Side-chain replacements in a nanobody directed at a DUF4365 protein

The target is a DUF4365 domain-containing protein from Pseudonocardiaceae.

Target sequence: MTLDRRQHQGLFGEVFVRALAVAAGLTVAKTDPDVTGDDFLFGYPGQLAGTYFPRIEVQVKSWSRPNNGSPFWRYPMKVEHYNNLVYRTLIPRFLILVIVPENADQYVIGTHGHLRLQHAAYWASFTGRPEIDPRRRSTVTAEVPRTNLLTAGKLVELFEDSPPGEVLF

Starting nanobody, numbered sequentially rather than by an antibody scheme: QVKLEESGGGLVQAGGSLRLSCAASGSISSLVAMGWFRQAPGKEREFVADIELEGDKTYYADSVKGRFTIYRDNYKNTVYLQMNSLKPEDTAVYYCNALDFEEMLYYWGQGTQVTVSS

A model of the two together, with the target as the first chain:
Amino acid sequence: MTLDRRQHQGLFGEVFVRALAVAAGLTVAKTDPDVTGDDFLFGYPGQLAGTYFPRIEVQVKSWSRPNNGSPFWRYPMKVEHYNNLVYRTLIPRFLILVIVPENADQYVIGTHGHLRLQHAAYWASFTGRPEIDPRRRSTVTAEVPRTNLLTAGKLVELFEDSPPGEVLF
Amino acid sequence: QVKLEESGGGLVQAGGSLRLSCAASGSISSLVAMGWFRQAPGKEREFVADIELEGDKTYYADSVKGRFTIYRDNYKNTVYLQMNSLKPEDTAVYYCNALDFEEMLYYWGQGTQVTVSS
């Protein structure tokens, strides 16, 4: 018996993002059970832009979609999950999209010199956008800019660029 | 479980027009988008256009904006690509695809050849 394909893909995406957070020196907490729709709560241990120990929350989605040349990854998601990202909250919330190989055998490529996790993670903020009525549609396309590469350094920058209640760019 | 059948390809002179059709059948209730990719000989497959099945929002590759229009027929589970002002560089096999939300997988058609002569 093996993991279900979607469960396997989701678990790898979470490991991918946790690796970035740990490399960035962030504290990592996972909500279980998840009532807010978020997968992780990250904390910056220290002072940043006048705030001590700021936090962010993230939803992590994994997808093996071929590149279509668009300036955006266009990720279909349930309206309920999207709406959790648009609400103005005390702790800023982000979507992280991990682009992964179709074949799980390619998730990790190991050599004696390094371990490579494939392929990349991207981020977006939707805070302050209009809520979508779930009675009018069941899914929505979340647009994640392909230029929003998530690195360990960029993950720290999300704490600085996310004043409470403001829309991120 | 989803079958996509393209039609409408052919040979046309530069500046001319063609309309491609893609009919979806089978277990189609979870489809959320349908669209077109193309592949020229010796090149990688590239995105052309797609349409969201909830709300009919459309997206186009920069190379076809203003010349190609994607739309659908509510009655027939069919998506169309109207291709105007065709250029020789539009020559390719055009593939229909559809995104299944429950599986988060794409289904592909067999392709239809479009050839634009100078």
């Amino acid at each position: 018996m093996t993991l279900d394909r979607r469960q396997h893909q989701g678990l790898f995406g979470e490991v991918f993002v946790r690796a970035l957070a740990v490399a960035a020196g962030l504290t990592v907490a996972k909500t279980d059970p998840d009532v807010t729709g978020d997968d992780f709560l990250f904390g910056y241990p220290g002072q940043l832009a006048g705030t001590y120990f700021p936090r962010i929350e993230v939803q992590v989605k994994s997808w093996s979609r071929p590149n279509n040349g668009s300036p955006f990854w266009r990720y279909p998601m349930k309206v309920e999950h999207y709406n959790n990202l648009v609400y103005r909250t005390l702790i800023p919330r982000f979507l992280i999209l991990v682009i992964v190989p179709e074949n799980a055998d390619q998730y990790v490529i190991g050599t004696h010199g390094h371990l490579r996790l494939q392929h990349a993670a991207y981020w977006a903020s939707f805070t302050g956008r209009p809520e979508i009525d779930p009675r009018r549609r069941s899914t929505v396309t979340a647009e994640v800019p392909r230029t929003n590469l998530l690195t360990a350094g960029k993950l720290v920058e999300l704490f600085e660029d996310s004043p409470p209640g403001e829309v991120l760019f | 479980q989803v079958k996509l059948e393209e039609s409408g390809g052919g040979l046309v002179q530069a500046g001319g027009s063609l309309r491609l059709s893609c009919a979806a059948s089978g277990s189609i209730s979870s489809l959320v988008a349908m669209g077109w990719f193309r592949q020229a000989p010796g090149k990688e497959r590239e995105f052309v256009a797609d349409i969201e099945l909830e709300g009919d929002k459309t997206y186009y590759a920069d190379s076809v904006k203003g010349r190609f229009t994607i739309y659908r027929d509510n009655y027939k589970n069919t998506v169309y690509l109207q291709m105007n002002s065709l250029k020789p560089e539009d020559t390719a096999v055009y593939y229909c695809n559809a995104l299944d939300f429950e599986e988060m997988l794409y289904y592909w058609g067999q392709g239809t050849q479009v050839t634009v002569s100078s």

All structures and effects on binding described here are computed, and none has been measured.

The first mutant changes the binder's Glu54 to Leu and Asn97 to Pro. Glu54, in CDR2, lies against target Arg137 and hydrogen-bonds to it and to Ser138 and Thr139, while Asn97, at the base of CDR3, has no lasting contact. The pair is expected to reduce affinity sharply, and no reliable binding geometry emerges. Leucine cannot make side-chain hydrogen bonds and proline may distort the loop, so either could be responsible.

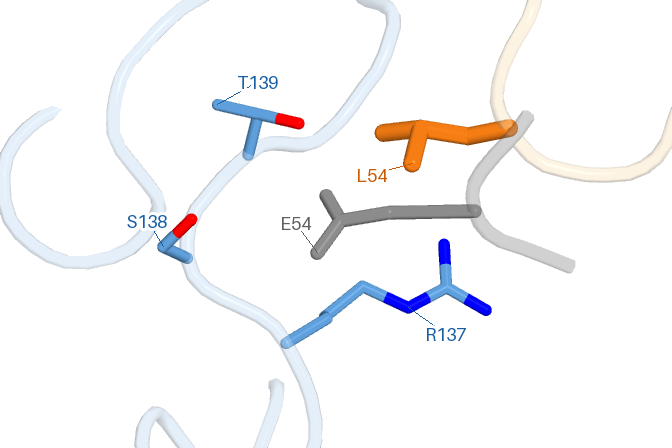
Glu54 to Leu beside target Arg137, Ser138 and Thr139, with the old side chain gray, the new one orange and target residues blue. Each close-up shows one of several predicted models, with close polar atoms joined by dashes; the text goes by what most predictions agree on, which may be fewer bonds.

Again from the starting design, Asp50 goes to Phe and Tyr106 to Arg. Asp50, in CDR2, forms a salt bridge with target Arg74, and Tyr106, in CDR3, rests on target Trp63 and Arg65, hydrogen-bonding to the latter. A large reduction in affinity is expected. The complex cannot be modelled with confidence, plausibly because one replacement removes an ion pair and the other brings positive charge toward an arginine.

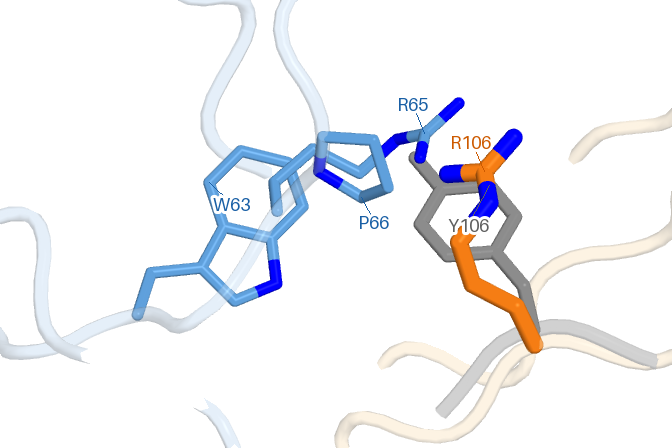
Tyr106 to Arg, laid onto the earlier design's pose, with target Trp63, Arg65 and Pro66.

Glu54 to Trp is then combined with Leu99 to Val. The glutamate engages the target's Arg137 to Thr139 segment, and the CDR3 leucine contacts target Pro76. These changes are expected to reduce affinity greatly, leaving the nanobody's placement uncertain. Tryptophan may be too bulky for this polar site, or valine too short to reach the proline.

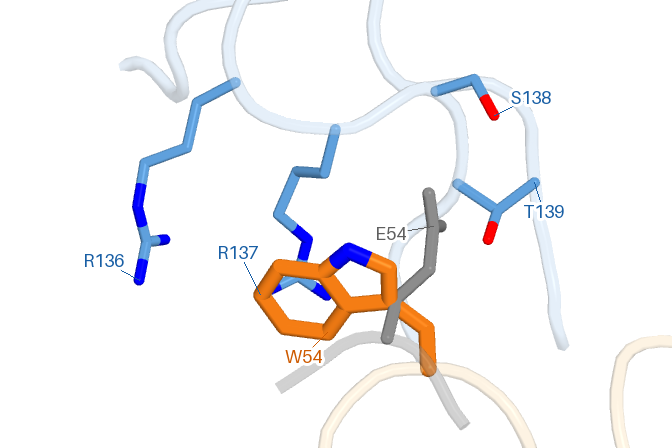
Glu54 to Trp near target Arg136, Arg137, Ser138 and Thr139.

Another mutant pairs Glu52 to Asp, at a CDR2 residue hydrogen-bonded to target Thr141, with Leu99 to Ile, next to target Pro76. Although both replacements are conservative, they are expected to reduce affinity severely. No dependable model results, which suggests that the reach of the acid, the branching of the hydrophobic residue, or both, matter here.

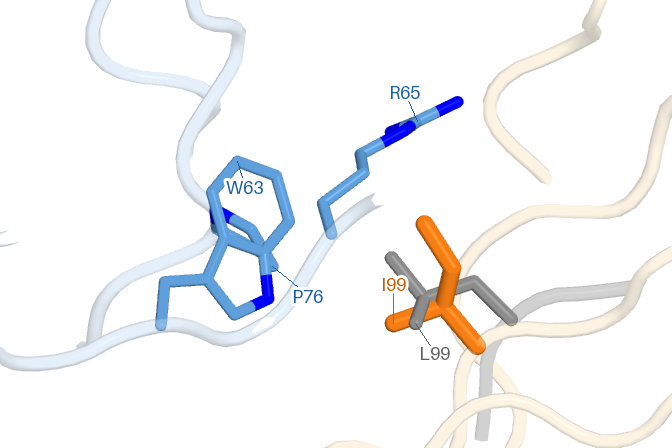
Leu99 to Ile with target Trp63, Arg65 and Pro76.

Next come Tyr59 to Glu in CDR2 and Leu105 to Val in CDR3, whose original side chains lean on target Arg74 and Arg5, respectively. The expected effect is to reduce affinity substantially, and the binding mode is unresolved. An acid might seem suited to Arg74, but it gives up the ring's nonpolar surface and may be repelled by target Glu143. The valine's share cannot be separated.

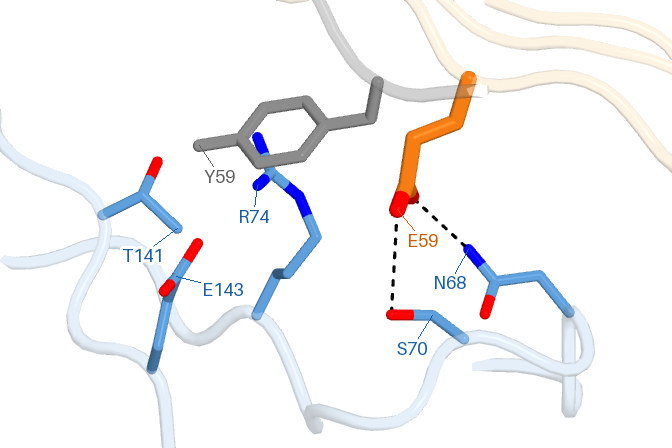
Tyr59 to Glu among target Asn68, Ser70, Arg74, Thr141 and Glu143.

Glu54 to Asp and Tyr106 to Glu alter the residues that meet the target's Arg137 to Thr139 segment and its Trp63 and Arg65. This combination is expected to reduce affinity by a wide margin, again without a credible complex. Aspartate may fall short of the glutamate's partners, and an acid at position 106 offers no ring to set against Trp63.

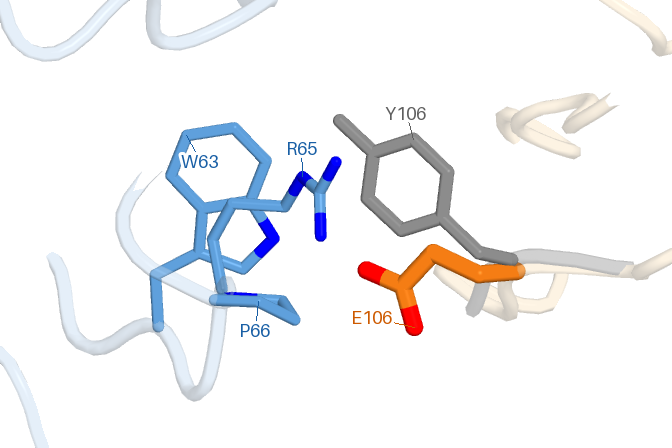
Tyr106 to Glu, laid onto the earlier design's pose, with target Trp63, Arg65 and Pro66.

Within CDR2, Glu54 to Ile is tried with Lys57 to Arg. Glu54 has its hydrogen bonds around target Ser138, whereas Lys57 only grazes target Glu143. The mutant is expected to reduce affinity. Arg57 gains a salt bridge with Glu143, but Ile54 makes only glancing contact with Arg137 and Thr139, so the lost hydrogen bonds probably outweigh the new ion pair. The starting design remains the running best.

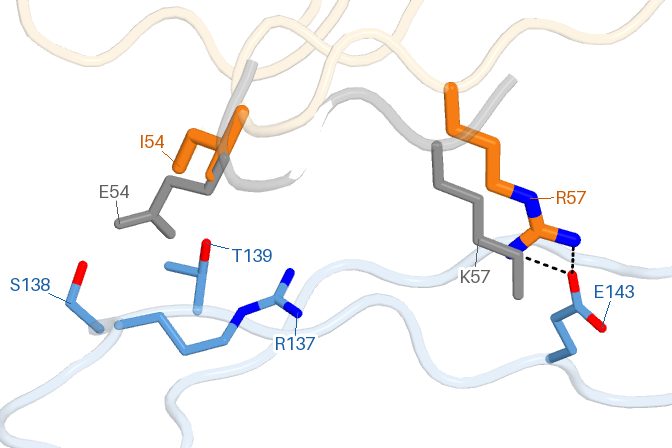
Glu54 to Ile and Lys57 to Arg with target Arg137, Ser138, Thr139 and Glu143.

Glu52 to Ser accompanies Met104 to Val in the following mutant. Glu52 bonds to target Thr141, and Met104, in CDR3, nestles among target Arg6, Trp63, Tyr75 and Pro76. Together they are expected to reduce affinity steeply. The model settles on no trustworthy arrangement, perhaps because both new side chains are too short for the original partners.

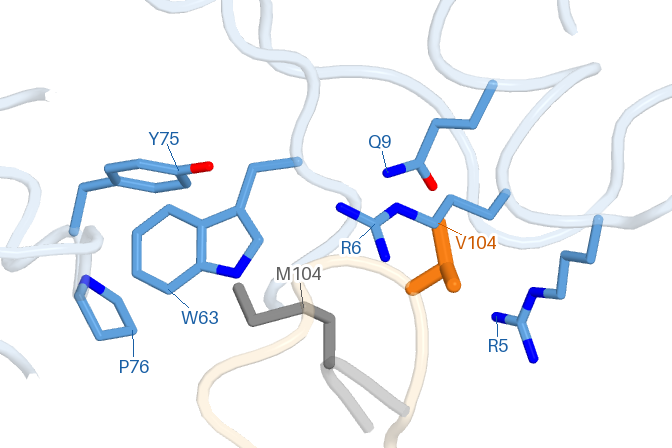
Met104 to Val with target Arg5, Arg6, Gln9, Trp63, Tyr75 and Pro76.

The binder's Glu54 to Gln is then paired with Asp56 to Gly, the first at the Arg137 to Thr139 contact on the target and the second at a CDR2 position with no persistent partner. This pair is expected to enhance affinity and becomes the running best. Gln54 retains nearly all the glutamate's contacts, losing one hydrogen bond to Thr139, so length and polarity appear more important than charge. Gly56 makes no stable contact either. It may ease the turn of the loop, but the contacts do not explain the gain.

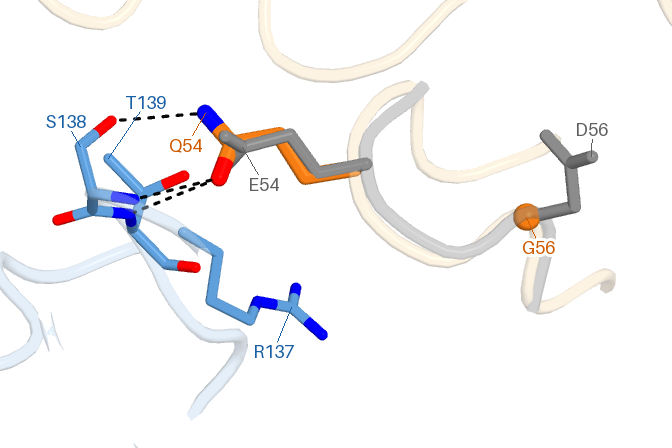
Glu54 to Gln and Asp56 to Gly, with target Arg137, Ser138 and Thr139.

On this background, Asp50 to Arg reverses the charge of the residue paired with target Arg74. By itself it is expected to reduce affinity drastically, and no convincing complex forms in the model. The likely cause is that an attraction has become a repulsion between arginines, with added bulk besides.

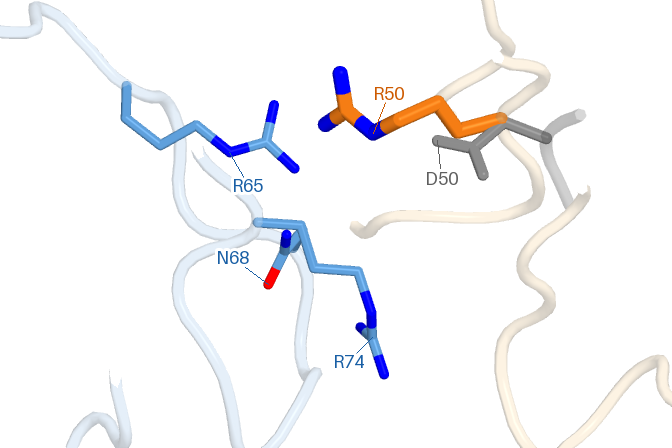
Asp50 to Arg near target Arg65, Asn68 and Arg74.

Met104 to Phe is also made alone, where the methionine now contacts target Trp63, Tyr75 and Pro76. It is expected to reduce affinity heavily, with no well-defined docking. Taken with the earlier valine mutant, this suggests that the site needs a long, flexible side chain and that hydrophobicity is not enough.

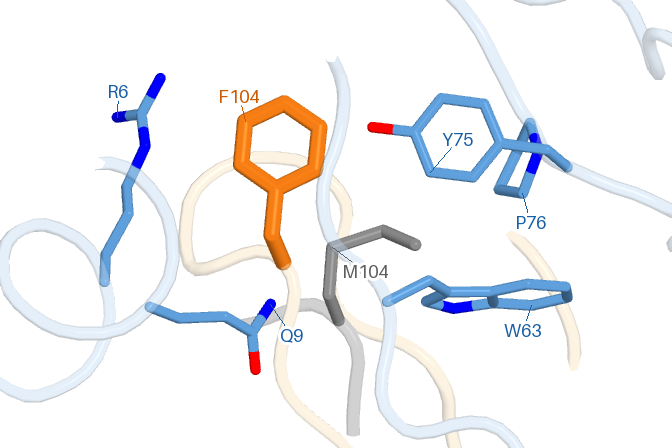
Met104 to Phe with target Arg6, Gln9, Trp63, Tyr75 and Pro76.

Tyr59 to Ile replaces the CDR2 ring that lies on target Arg74. The change is expected to enhance affinity and is carried forward in the running best. Ile59 keeps Arg74 and adds target Pro71 and Phe72. The nanobody also shifts: its Val32, in CDR1, moves from target Pro76 to Thr141, its framework Phe47 moves from target Asn68 to Gly69 and Ser70, and its Gln54 loses a backbone hydrogen bond to Arg137. A compact nonpolar residue probably lets this face sit closer to the target.

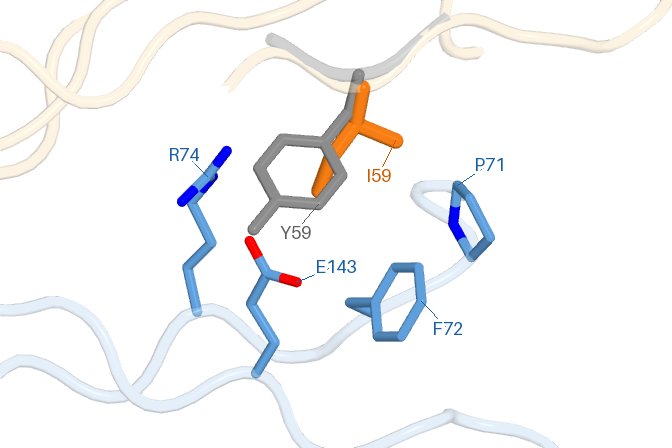
Tyr59 to Ile, with the old binder laid onto the new pose, beside target Pro71, Phe72, Arg74 and Glu143.

Ile59 to Met changes the same position, now touching target Pro71, Phe72 and Arg74. Methionine is expected to reduce affinity considerably. Of those partners it retains only Arg74. The binder's Phe47 leaves target Ser70 and Pro71, its Val32 returns from Thr141 to Pro76, and its Glu103 and Leu105 regain target Arg5. This partial return to the earlier arrangement implies that isoleucine's branched shape supports the better fit.

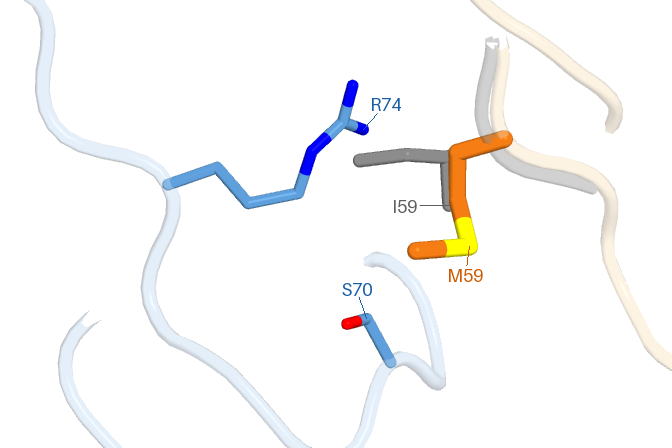
Ile59 to Met, with the old binder laid onto the new pose, beside target Ser70 and Arg74.

With Ile59 kept, Asp50 to Thr is combined with Met104 to Val. Asp50 lies against target Arg74 in a salt bridge, while Met104 contacts target Trp63, Tyr75 and Pro76 and bonds to Trp63 through its backbone. The two are expected to reduce affinity profoundly, and the interface cannot be placed reliably. Neither is isolated here, but the result agrees with a need for charge at position 50 and reach at 104.

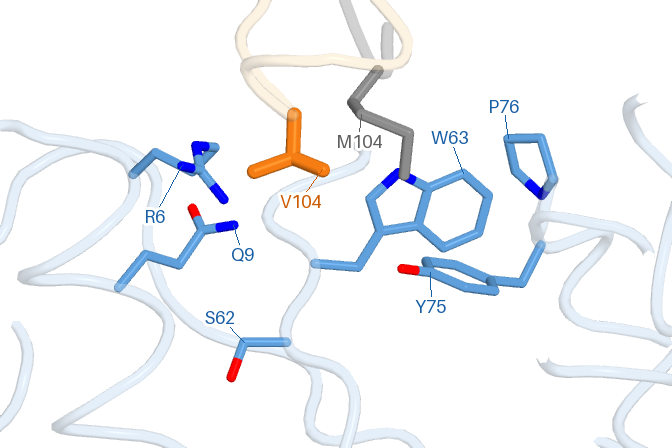
Met104 to Val with target Arg6, Gln9, Ser62, Trp63, Tyr75 and Pro76.

Gln54 to Glu, restoring the original residue, is made together with Leu105 to Ala. Gln54 touches target Arg137 and hydrogen-bonds to Ser138 and Thr139, and Leu105 now rests on target Arg65. The mutant is expected to enhance affinity and takes over as the running best. Glu54 trades those hydrogen bonds for a salt bridge with Arg137, and Ala105 still touches Arg65. The binder's Glu103 gains a salt bridge and a backbone hydrogen bond to Arg65, while its Val32 loses target Thr139. Alanine may make room for this pairing, although either replacement could supply the gain.

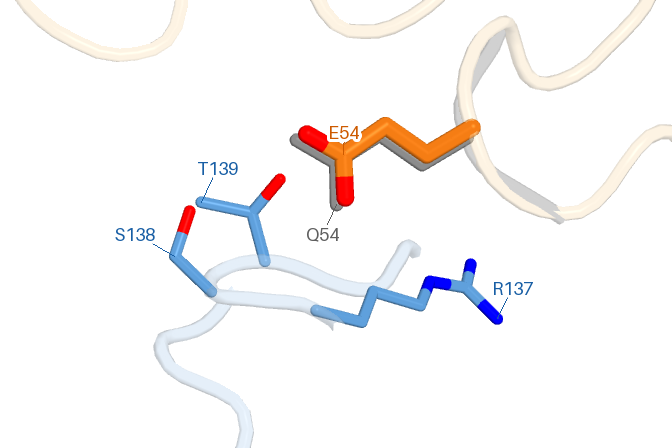
Gln54 to Glu with target Arg137, Ser138 and Thr139.

Ile51 to Thr and Ala105 to Phe follow, at a CDR2 residue that just brushes target Arg74 and the CDR3 residue against target Arg65. They are expected to reduce affinity strongly. Thr51 has no lasting contact, Phe105 lies on target Arg5 instead, and the binder loses both Glu103 bonds to Arg65 and the Ile59 contact with target Glu143. The ring may displace CDR3, though threonine could also unsettle CDR2.

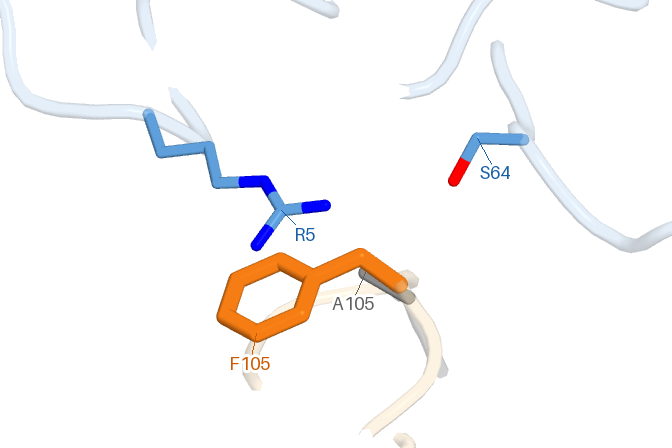
Ala105 to Phe, with the old binder laid onto the new pose, near target Arg5 and Ser64.

The best design overall carries Asp56 to Gly, Tyr59 to Ile and Leu105 to Ala. These are expected to enhance affinity greatly over the starting design, and the interface is modelled with confidence.

Final sequence: QVKLEESGGGLVQAGGSLRLSCAASGSISSLVAMGWFRQAPGKEREFVADIELEGGKTIYADSVKGRFTIYRDNYKNTVYLQMNSLKPEDTAVYYCNALDFEEMAYYWGQGTQVTVSS

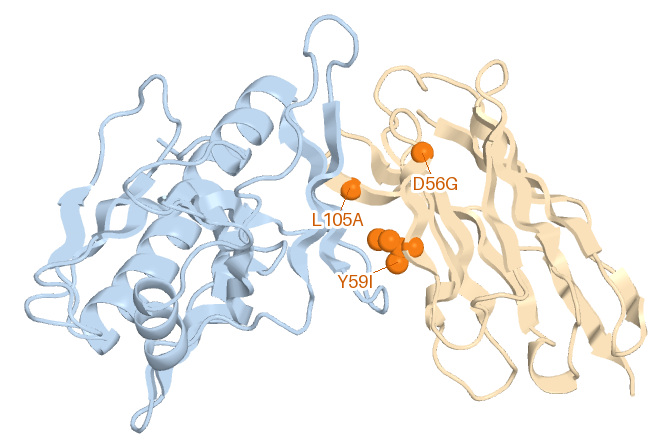
The whole final complex, with the target pale blue, the binder pale orange and side chains that differ from the start as orange spheres.

For this target, the predictions favor acidic binder residues facing its arginines: Asp50 at Arg74, Glu52 and Glu54 at Arg137, and Glu103 at Arg65. Position 54 appears to need a long polar side chain, with glutamine also accommodated. Nonpolar contact comes from a branched Ile59 against target Pro71, Phe72 and Arg74, and a flexible Met104 against target Trp63, Tyr75 and Pro76. The binder's Leu99, Phe101 and Tyr106 add packing around target Trp63 and Pro76, although Phe101 was never varied. The favored design also has glycine at 56 and a small residue at 105, neither tested alone.

The clearest changes to avoid, each predicted to be costly by itself, are arginine at binder position 50, methionine at 59 and phenylalanine at 104. Paired replacements argue more tentatively against shortening Glu52 or Met104, putting short or hydrophobic residues at 54, using valine or isoleucine at 99, adding bulk at 105, and exchanging Tyr106 for a charged residue.